Designing a nanobody against a Shinella DUF6894 protein

The target is a DUF6894 domain-containing protein from Shinella: MPKFYFHVRTAFTFHRDLEGSVLATMDMARQQAVAAAREILSHSVARGQTIDGRSFEIVNEDGVILEIISFMSAIRRG

The starting nanobody, numbered sequentially along its chain, is: QVQLVESGGGLVQVGGSLRLSCVVSGSISQIYIIGWYRQAPGKRREMVADIDLFGDANYAGSVKGRFTISRDNAKKTSYLQMNNVKPEDTGVYYCRLGSFGSYWGQGTQVTVSS

Backbone model:
Amino acid sequence: MPKFYFHVRTAFTFHRDLEGSVLATMDMARQQAVAAAREILSHSVARGQTIDGRSFEIVNEDGVILEIISFMSAIRRG
Amino acid sequence: QVQLVESGGGLVQVGGSLRLSCVVSGSISQIYIIGWYRQAPGKRREMVADIDLFGDANYAGSVKGRFTISRDNAKKTSYLQMNNVKPEDTGVYYCRLGSFGSYWGQGTQVTVSS
Repeated sequence: MPKFYFHVRTAFTFHRDLEGSVLATMDMARQQAVAAAREILSHSVARGQTIDGRSFEIVNEDGVILEIISFMSAIRRG
Repeated sequence: QVQLVESGGGLVQVGGSLRLSCVVSGSISQIYIIGWYRQAPGKRREMVADIDLFGDANYAGSVKGRFTISRDNAKKTSYLQMNNVKPEDTGVYYCRLGSFGSYWGQGTQVTVSS
């Protein structure tokens, strides 16, 4: 089964997912990233903070970026 | 698939300190938000502290300045340092992982005695 890496990019940092997740499909990887982005945004709103420029980069085992999902676009998807 | 195990609970005197640990295991690569909640007998479970992937923490007003949440991403572990504990801190402490639904640990009892 394919392995996906969920890196997080901010204005100042890049948080690499070193372990990765084995998921059956890209659709499952996308759903996981969207759900995580929404939870992080909810946490930041609870603190009264605004998060700009943050995104997930979904990457395969060859290091190819399959999709970039901005945290703000995750709100619109649901 | 994902398990959370709390440890470090026990008996502590008023004004003392205690450190709780929560180890996350299973099919998860990154912990985006991890938090600590507590429940005293006869009361609702309440948020104590949480911390996101970036290290930004939030605290309940009743513990701010006394408790510190931290995390070790390599060990998939969160810590709750409880200082200057009070009788009202008595309860069962649970860690929570919110990604992809809510996962809770089984809890660890903290009892503050005078």

All structures and outcomes here are computed predictions, and none has been confirmed by experiment.

Round 1. What happens when the binder takes Asp50→Phe and Asn58→Phe in CDR2 and Gly98→Tyr in CDR3?

Result: The variant ranks better and becomes the best design so far. Phe50 still touches the target's His43 but gives up the aspartate's hydrogen bond. Phe58 lies against the target's His43, Ser44 and Arg47, where asparagine met only Arg47. Tyr98 covers the target's Ala36 and Glu39, which glycine had little means of reaching. Broader coverage of this helix probably helps, though no single swap can take the credit.

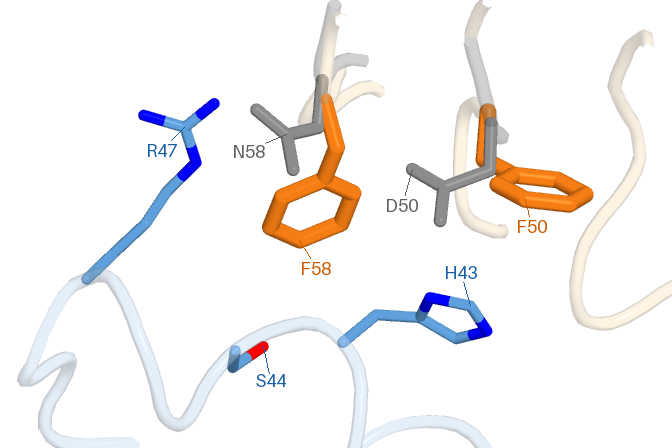
Asn58→Phe and Asp50→Phe beside the target's His43, Ser44 and Arg47, with old side chains in gray, new ones in orange and target residues in blue. Dashes in these pictures mark polar contacts in a single prediction; a bond that most other predictions lack is treated as absent in the text.

Round 2. How do Ile31→Phe and Ile33→Pro in CDR1 fare with Phe100→Ser in CDR3?

Result: The design ranks far worse and is set aside. Ile31 had no consistent partner, but Ile33 touched the target's Glu39 and Ile40, and Phe100 met its Phe6, Gln32 and Ala36. The variant cannot be placed reliably on the target, so its new contacts are unknown. Lost nonpolar surface or a backbone strained by proline could be responsible.

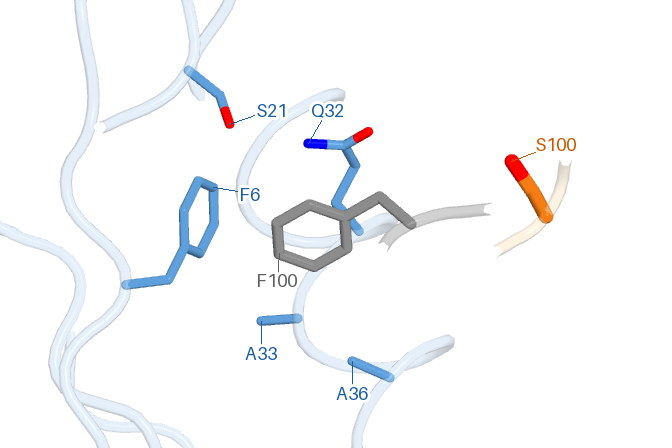
Phe100→Ser near the target's Phe6, Gln32 and Ala36, with the variant laid onto the earlier design's pose.

Round 3. What follows from Phe50→Asp and Ala57→Thr, both in CDR2?

Result: Binding is predicted to be tighter, and both swaps are kept. Asp50 regains its hydrogen bond to the target's His43 and forms a salt bridge with its Arg47. Position 57 loses a backbone hydrogen bond to that arginine, and threonine only grazes the target's Gln49. The aspartate's polar pairing is the likelier source of the gain.

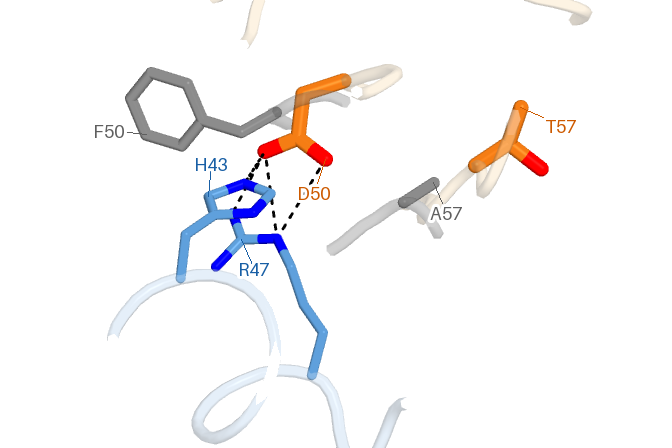
Phe50→Asp and Ala57→Thr beside the target's His43 and Arg47.

Round 4. What do Gln30→Phe in CDR1 and Phe58→Glu in CDR2 do?

Result: The pair is predicted to bind much more weakly and is dropped. Gln30 hydrogen-bonded to the backbone of the target's Arg16, which a phenylalanine side chain cannot do; the ring meets the target's Phe56 instead. Glu58 adds a salt bridge to the target's Arg47, yet that does not rescue the design.

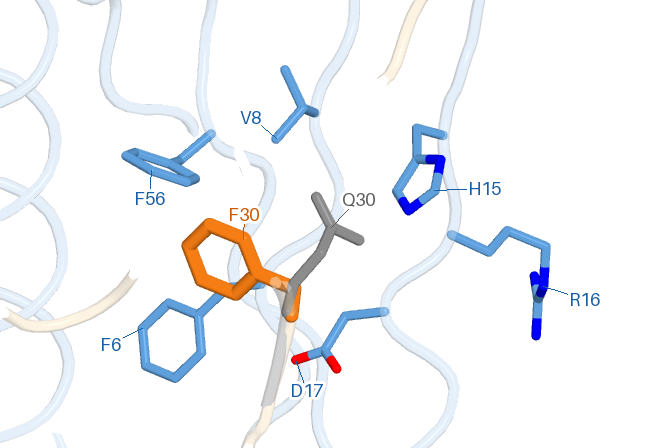
Gln30→Phe among the target's Phe6, His15, Arg16, Asp17 and Phe56.

Round 5. How does the binder respond to Ile31→Phe, Phe58→Glu and Phe100→Ser, one in each CDR?

Result: It ranks far worse, so the round 3 design stays. Position 31 still finds no lasting partner, and Glu58 again pairs with the target's Arg47. Ser100 keeps contact with the target's Gln32 but loses its Phe6 and Ala36. A small polar side chain seems a poor match for that largely nonpolar patch.

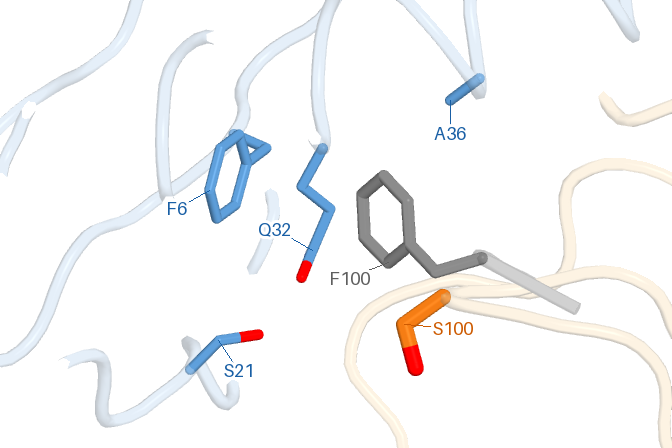
Phe100→Ser beside the target's Phe6, Ser21, Gln32 and Ala36.

Round 6. What if Phe58→Glu is paired with Tyr98→Asp in CDR3?

Result: Predicted binding is weaker, and neither swap is kept. Glu58 touches the target's Arg47, this time without a salt bridge. Asp98 replaces a ring resting on the target's Ala36 and Glu39 with a negative charge close to that glutamate, which is likely to repel it. The decline is smaller than in rounds 4 and 5, hinting that the other swaps there carried costs of their own.

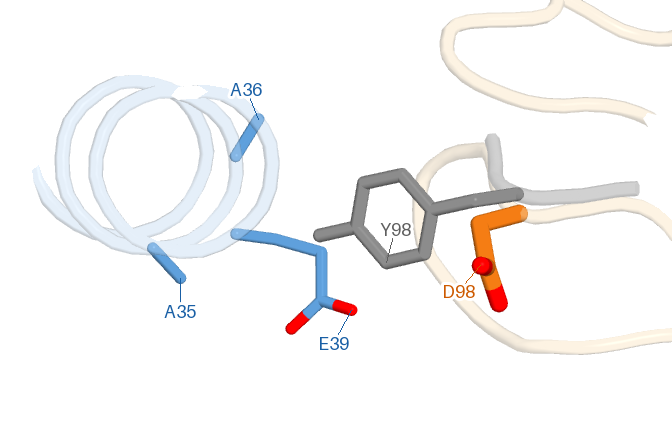
Tyr98→Asp beside the target's Ala35, Ala36 and Glu39.

Round 7. How do Ile28→Leu and Gln30→Phe work together in CDR1?

Result: This variant ranks far worse and is discarded. Leu28, like isoleucine, only brushes the target's Glu19. Phe30 lies along the target's His15, Arg16 and Asp17, but the hydrogen bond to the Arg16 backbone is gone. With so little changing at position 28, that lost bond is the main suspect.

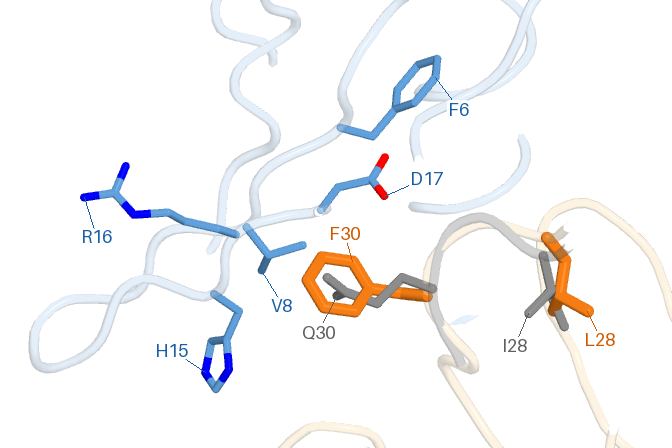
Gln30→Phe and Ile28→Leu, with the target's Phe6, His15, Arg16 and Asp17.

Round 8. What comes of Asp52→Asn and Thr57→Ala in CDR2?

Result: The design is predicted to bind much more tightly and becomes the best design so far. Local contacts do not explain this: position 52 stays at the fringe of the target's Ser44, Gln49 and Arg54, and position 57 still skims its Gln49. Farther away, binder Ser27 gains a hydrogen bond to the target's Glu19 as binder Lys76 loses its salt bridge there, and binder Gln30 bonds to the target's His15 backbone. Removing a charge near binder Asp50 and Asp56 may ease repulsion among them, but this is conjecture.

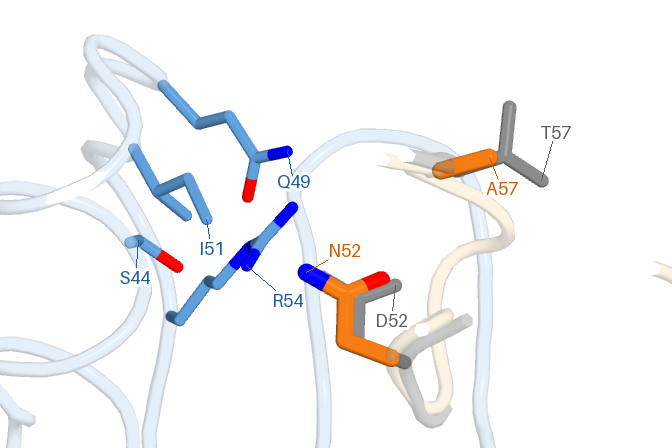
Asp52→Asn and Thr57→Ala near the target's Ser44, Gln49 and Arg54.

Round 9. What is the effect of Asn52→Ile and Phe58→Asn in CDR2?

Result: The ranking is far worse, and the round 8 design stands. Ile52 makes a new contact with the target's His43, while Asn58 offers the target's Arg47 a small amide in place of a broad ring. Binder Ser27 and Gln30 also lose the hydrogen bonds they had just gained, suggesting that changes in CDR2 can alter how CDR1 sits.

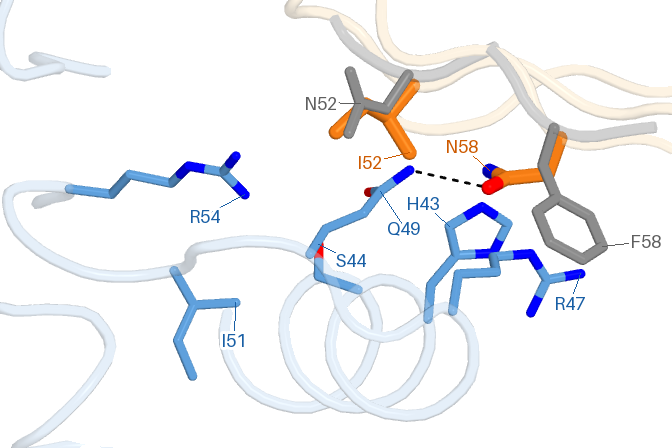
Asn52→Ile and Phe58→Asn near the target's His43, Ser44, Arg47 and Arg54.

Round 10. Where do Ser27→Asn in CDR1 and Phe58→Tyr in CDR2 leave the design?

Result: It ranks about the same, and the swaps are not adopted. Asn27 touches the target's Glu19 without serine's hydrogen bond, and Tyr58 rests on the target's Arg47 as phenylalanine did. Unless the effects cancel, that bond is dispensable and either ring serves. Aromatic faces generally sit well against arginine's flat, charged end.

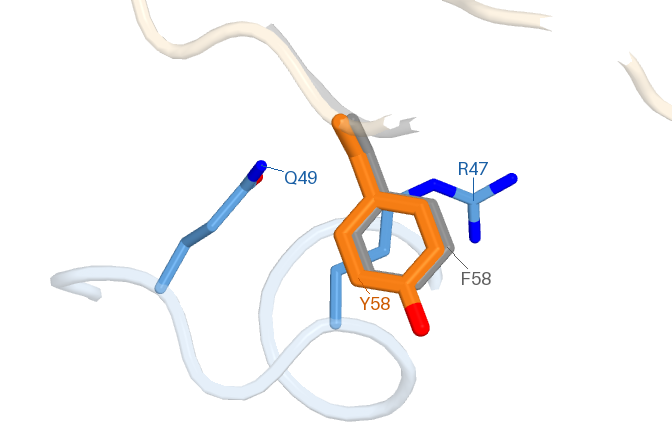
Phe58→Tyr beside the target's Arg47 and Gln49.

Round 11. What happens with Asp50→Ser and Phe54→Glu in CDR2?

Result: Much weaker binding is predicted, and both are rejected. Ser50 keeps the hydrogen bond to the target's His43 but cannot form a salt bridge with its Arg47. Phe54 covered the target's Val8, Thr10, His15 and Arg54, whereas Glu54 hydrogen-bonds to its Thr13 and His15. Binder Asp56 also loses its salt bridge to the target's Arg54. The new bonds apparently cannot repay the lost ring and charge pairs.

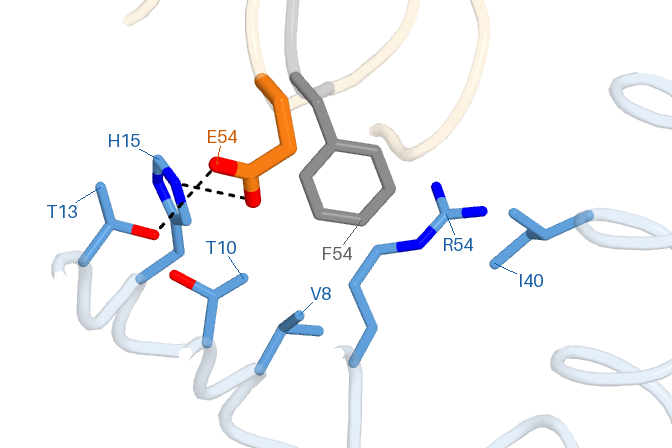
Phe54→Glu among the target's Val8, Thr10, Thr13, His15 and Arg54.

Round 12. How do the CDR2 swaps Asp50→Trp and Leu53→Glu fare?

Result: They rank far worse and are left behind. No dependable binding arrangement emerges, so only the old contacts offer clues. Tryptophan puts bulk where aspartate paired with the target's His43 and Arg47, and glutamate puts charge where leucine lay against its Val8 and His15. Either could disrupt the fit.

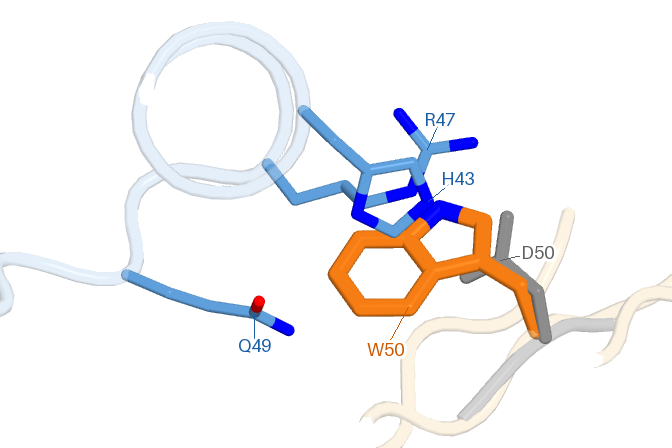
Asp50→Trp near the target's His43, Arg47 and Gln49, with the variant laid onto the earlier design's pose.

Round 13. What do Ser29→Tyr in CDR1 and Phe100→Met in CDR3 bring?

Result: The variant is predicted to bind far more weakly and is not kept. Tyr29 trades serine's hydrogen bond to the target's Asp17 for contact with its Phe6 and Ser21, and neighboring binder Gln30 loses its hold on the target's His15. Met100 still reaches the target's Gln32 and Ala36 but misses its Phe6. Nonpolar character alone may not suffice at position 100, although the CDR1 disturbance could also explain the drop.

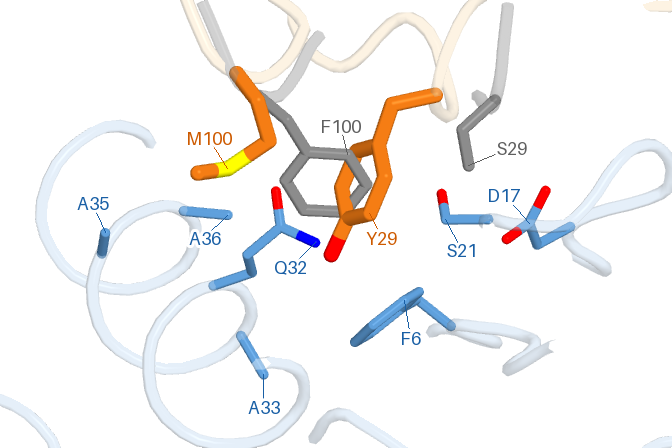
Phe100→Met and Ser29→Tyr near the target's Phe6, Asp17, Ser21, Gln32 and Ala36.

Round 14. What if Phe58→Asn and Tyr98→Gly restore the starting residues at those CDR2 and CDR3 positions?

Result: The design ranks far worse, so both rings stay. Asn58 touches the target's Arg47 and adds a hydrogen bond to its His43, but Gly98 leaves its Ala36 and scarcely reaches its Glu39. Binder Ser27 and Gln30 again lose their bonds to the target's Glu19 and His15. The rings matter as a pair, though their separate shares remain unknown.

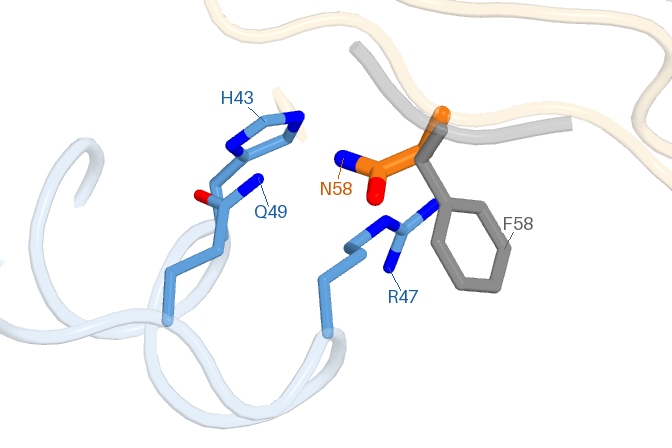
Phe58→Asn beside the target's His43, Arg47 and Gln49.

Round 15. What results from Asp50→His in CDR2 with Phe100→Asn in CDR3?

Result: Predicted binding becomes much weaker, and the swaps are dropped. His50 hardly meets the target's His43, and both the hydrogen bond there and the salt bridge to its Arg47 disappear. Asn100 only grazes the target's Gln32, leaving its Phe6 and Ala36 without the binder's ring. Losing a charge pair and a nonpolar contact together plausibly explains the fall.

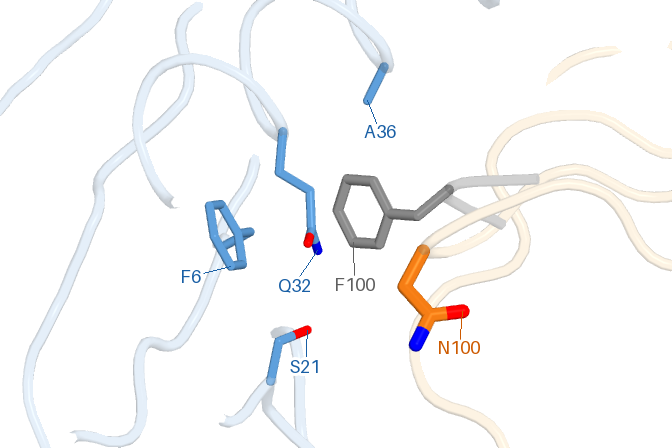
Phe100→Asn beside the target's Phe6, Ser21, Gln32 and Ala36.

Round 16. How does the binder fare with Gln30→Gly, Asn52→Asp and Tyr98→Gly, one in each CDR?

Result: It ranks far worse, and none of these is kept. Gln30 hydrogen-bonded to the backbone of the target's Phe6 and His15, while glycine merely brushes its Asp17. Asp52 touches the target's His43, but binder Asp56 loses its salt bridge to the target's Arg54. Gly98 again gives up the ring on the target's Ala36 and Glu39. Any of these changes may contribute.

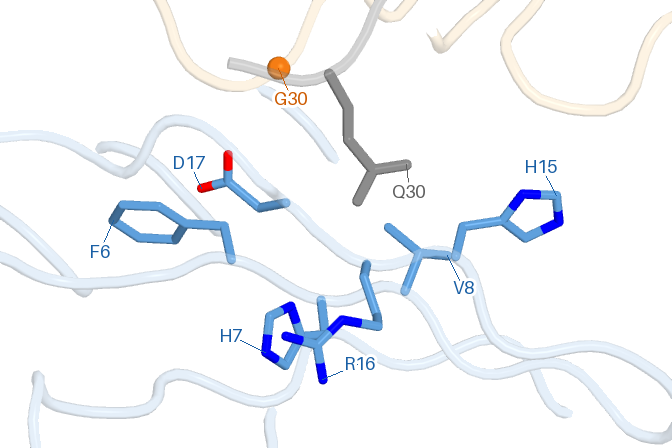
Gln30→Gly among the target's Phe6, His15, Arg16 and Asp17.

The best design overall comes from round 8. It carries Asp52→Asn, Asn58→Phe and Gly98→Tyr, ranks far better than the start and has a confidently predicted interface.

Its sequence is: QVQLVESGGGLVQVGGSLRLSCVVSGSISQIYIIGWYRQAPGKRREMVADINLFGDAFYAGSVKGRFTISRDNAKKTSYLQMNNVKPEDTGVYYCRLYSFGSYWGQGTQVTVSS

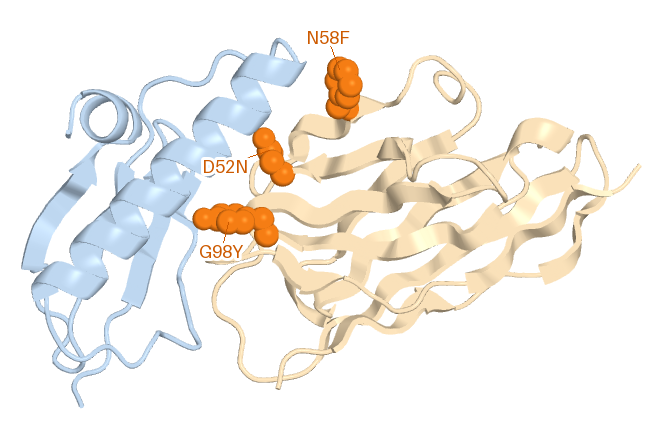
The whole final complex, with the target in pale blue, the binder in pale orange and side chains that differ from the start as orange spheres.

What does this target want from a binder? Every swap came with others, so preferences at single positions are inferences. Along the target's helix, the predictions favor aromatic binder residues: Phe100 against Gln32, Ala36 and nearby Phe6, Tyr98 against Ala36 and Glu39, and Phe or Tyr at position 58 against Arg47. They also favor binder Asp50 for pairing with the target's His43 and Arg47, with neutral Asn nearby at position 52.

On the target's strands, the favored design keeps nonpolar binder Leu53 and Phe54 over Val8 and His15, and binder Asp56 paired with Arg54. In CDR1, Gln30 supplies an amide for the target's backbone and small, polar Ser29 bonds to the target's Asp17, while Tyr32 and Ile33 add contact with the target's Ile40 and His43, respectively.

The predictions argue against acidic side chains at binder positions 53, 54, 58 and 98, against shrinking the aromatic residues, and against giving up the hydrogen bonds at positions 29, 30 and 50. A new contact elsewhere often fails to make up for those losses.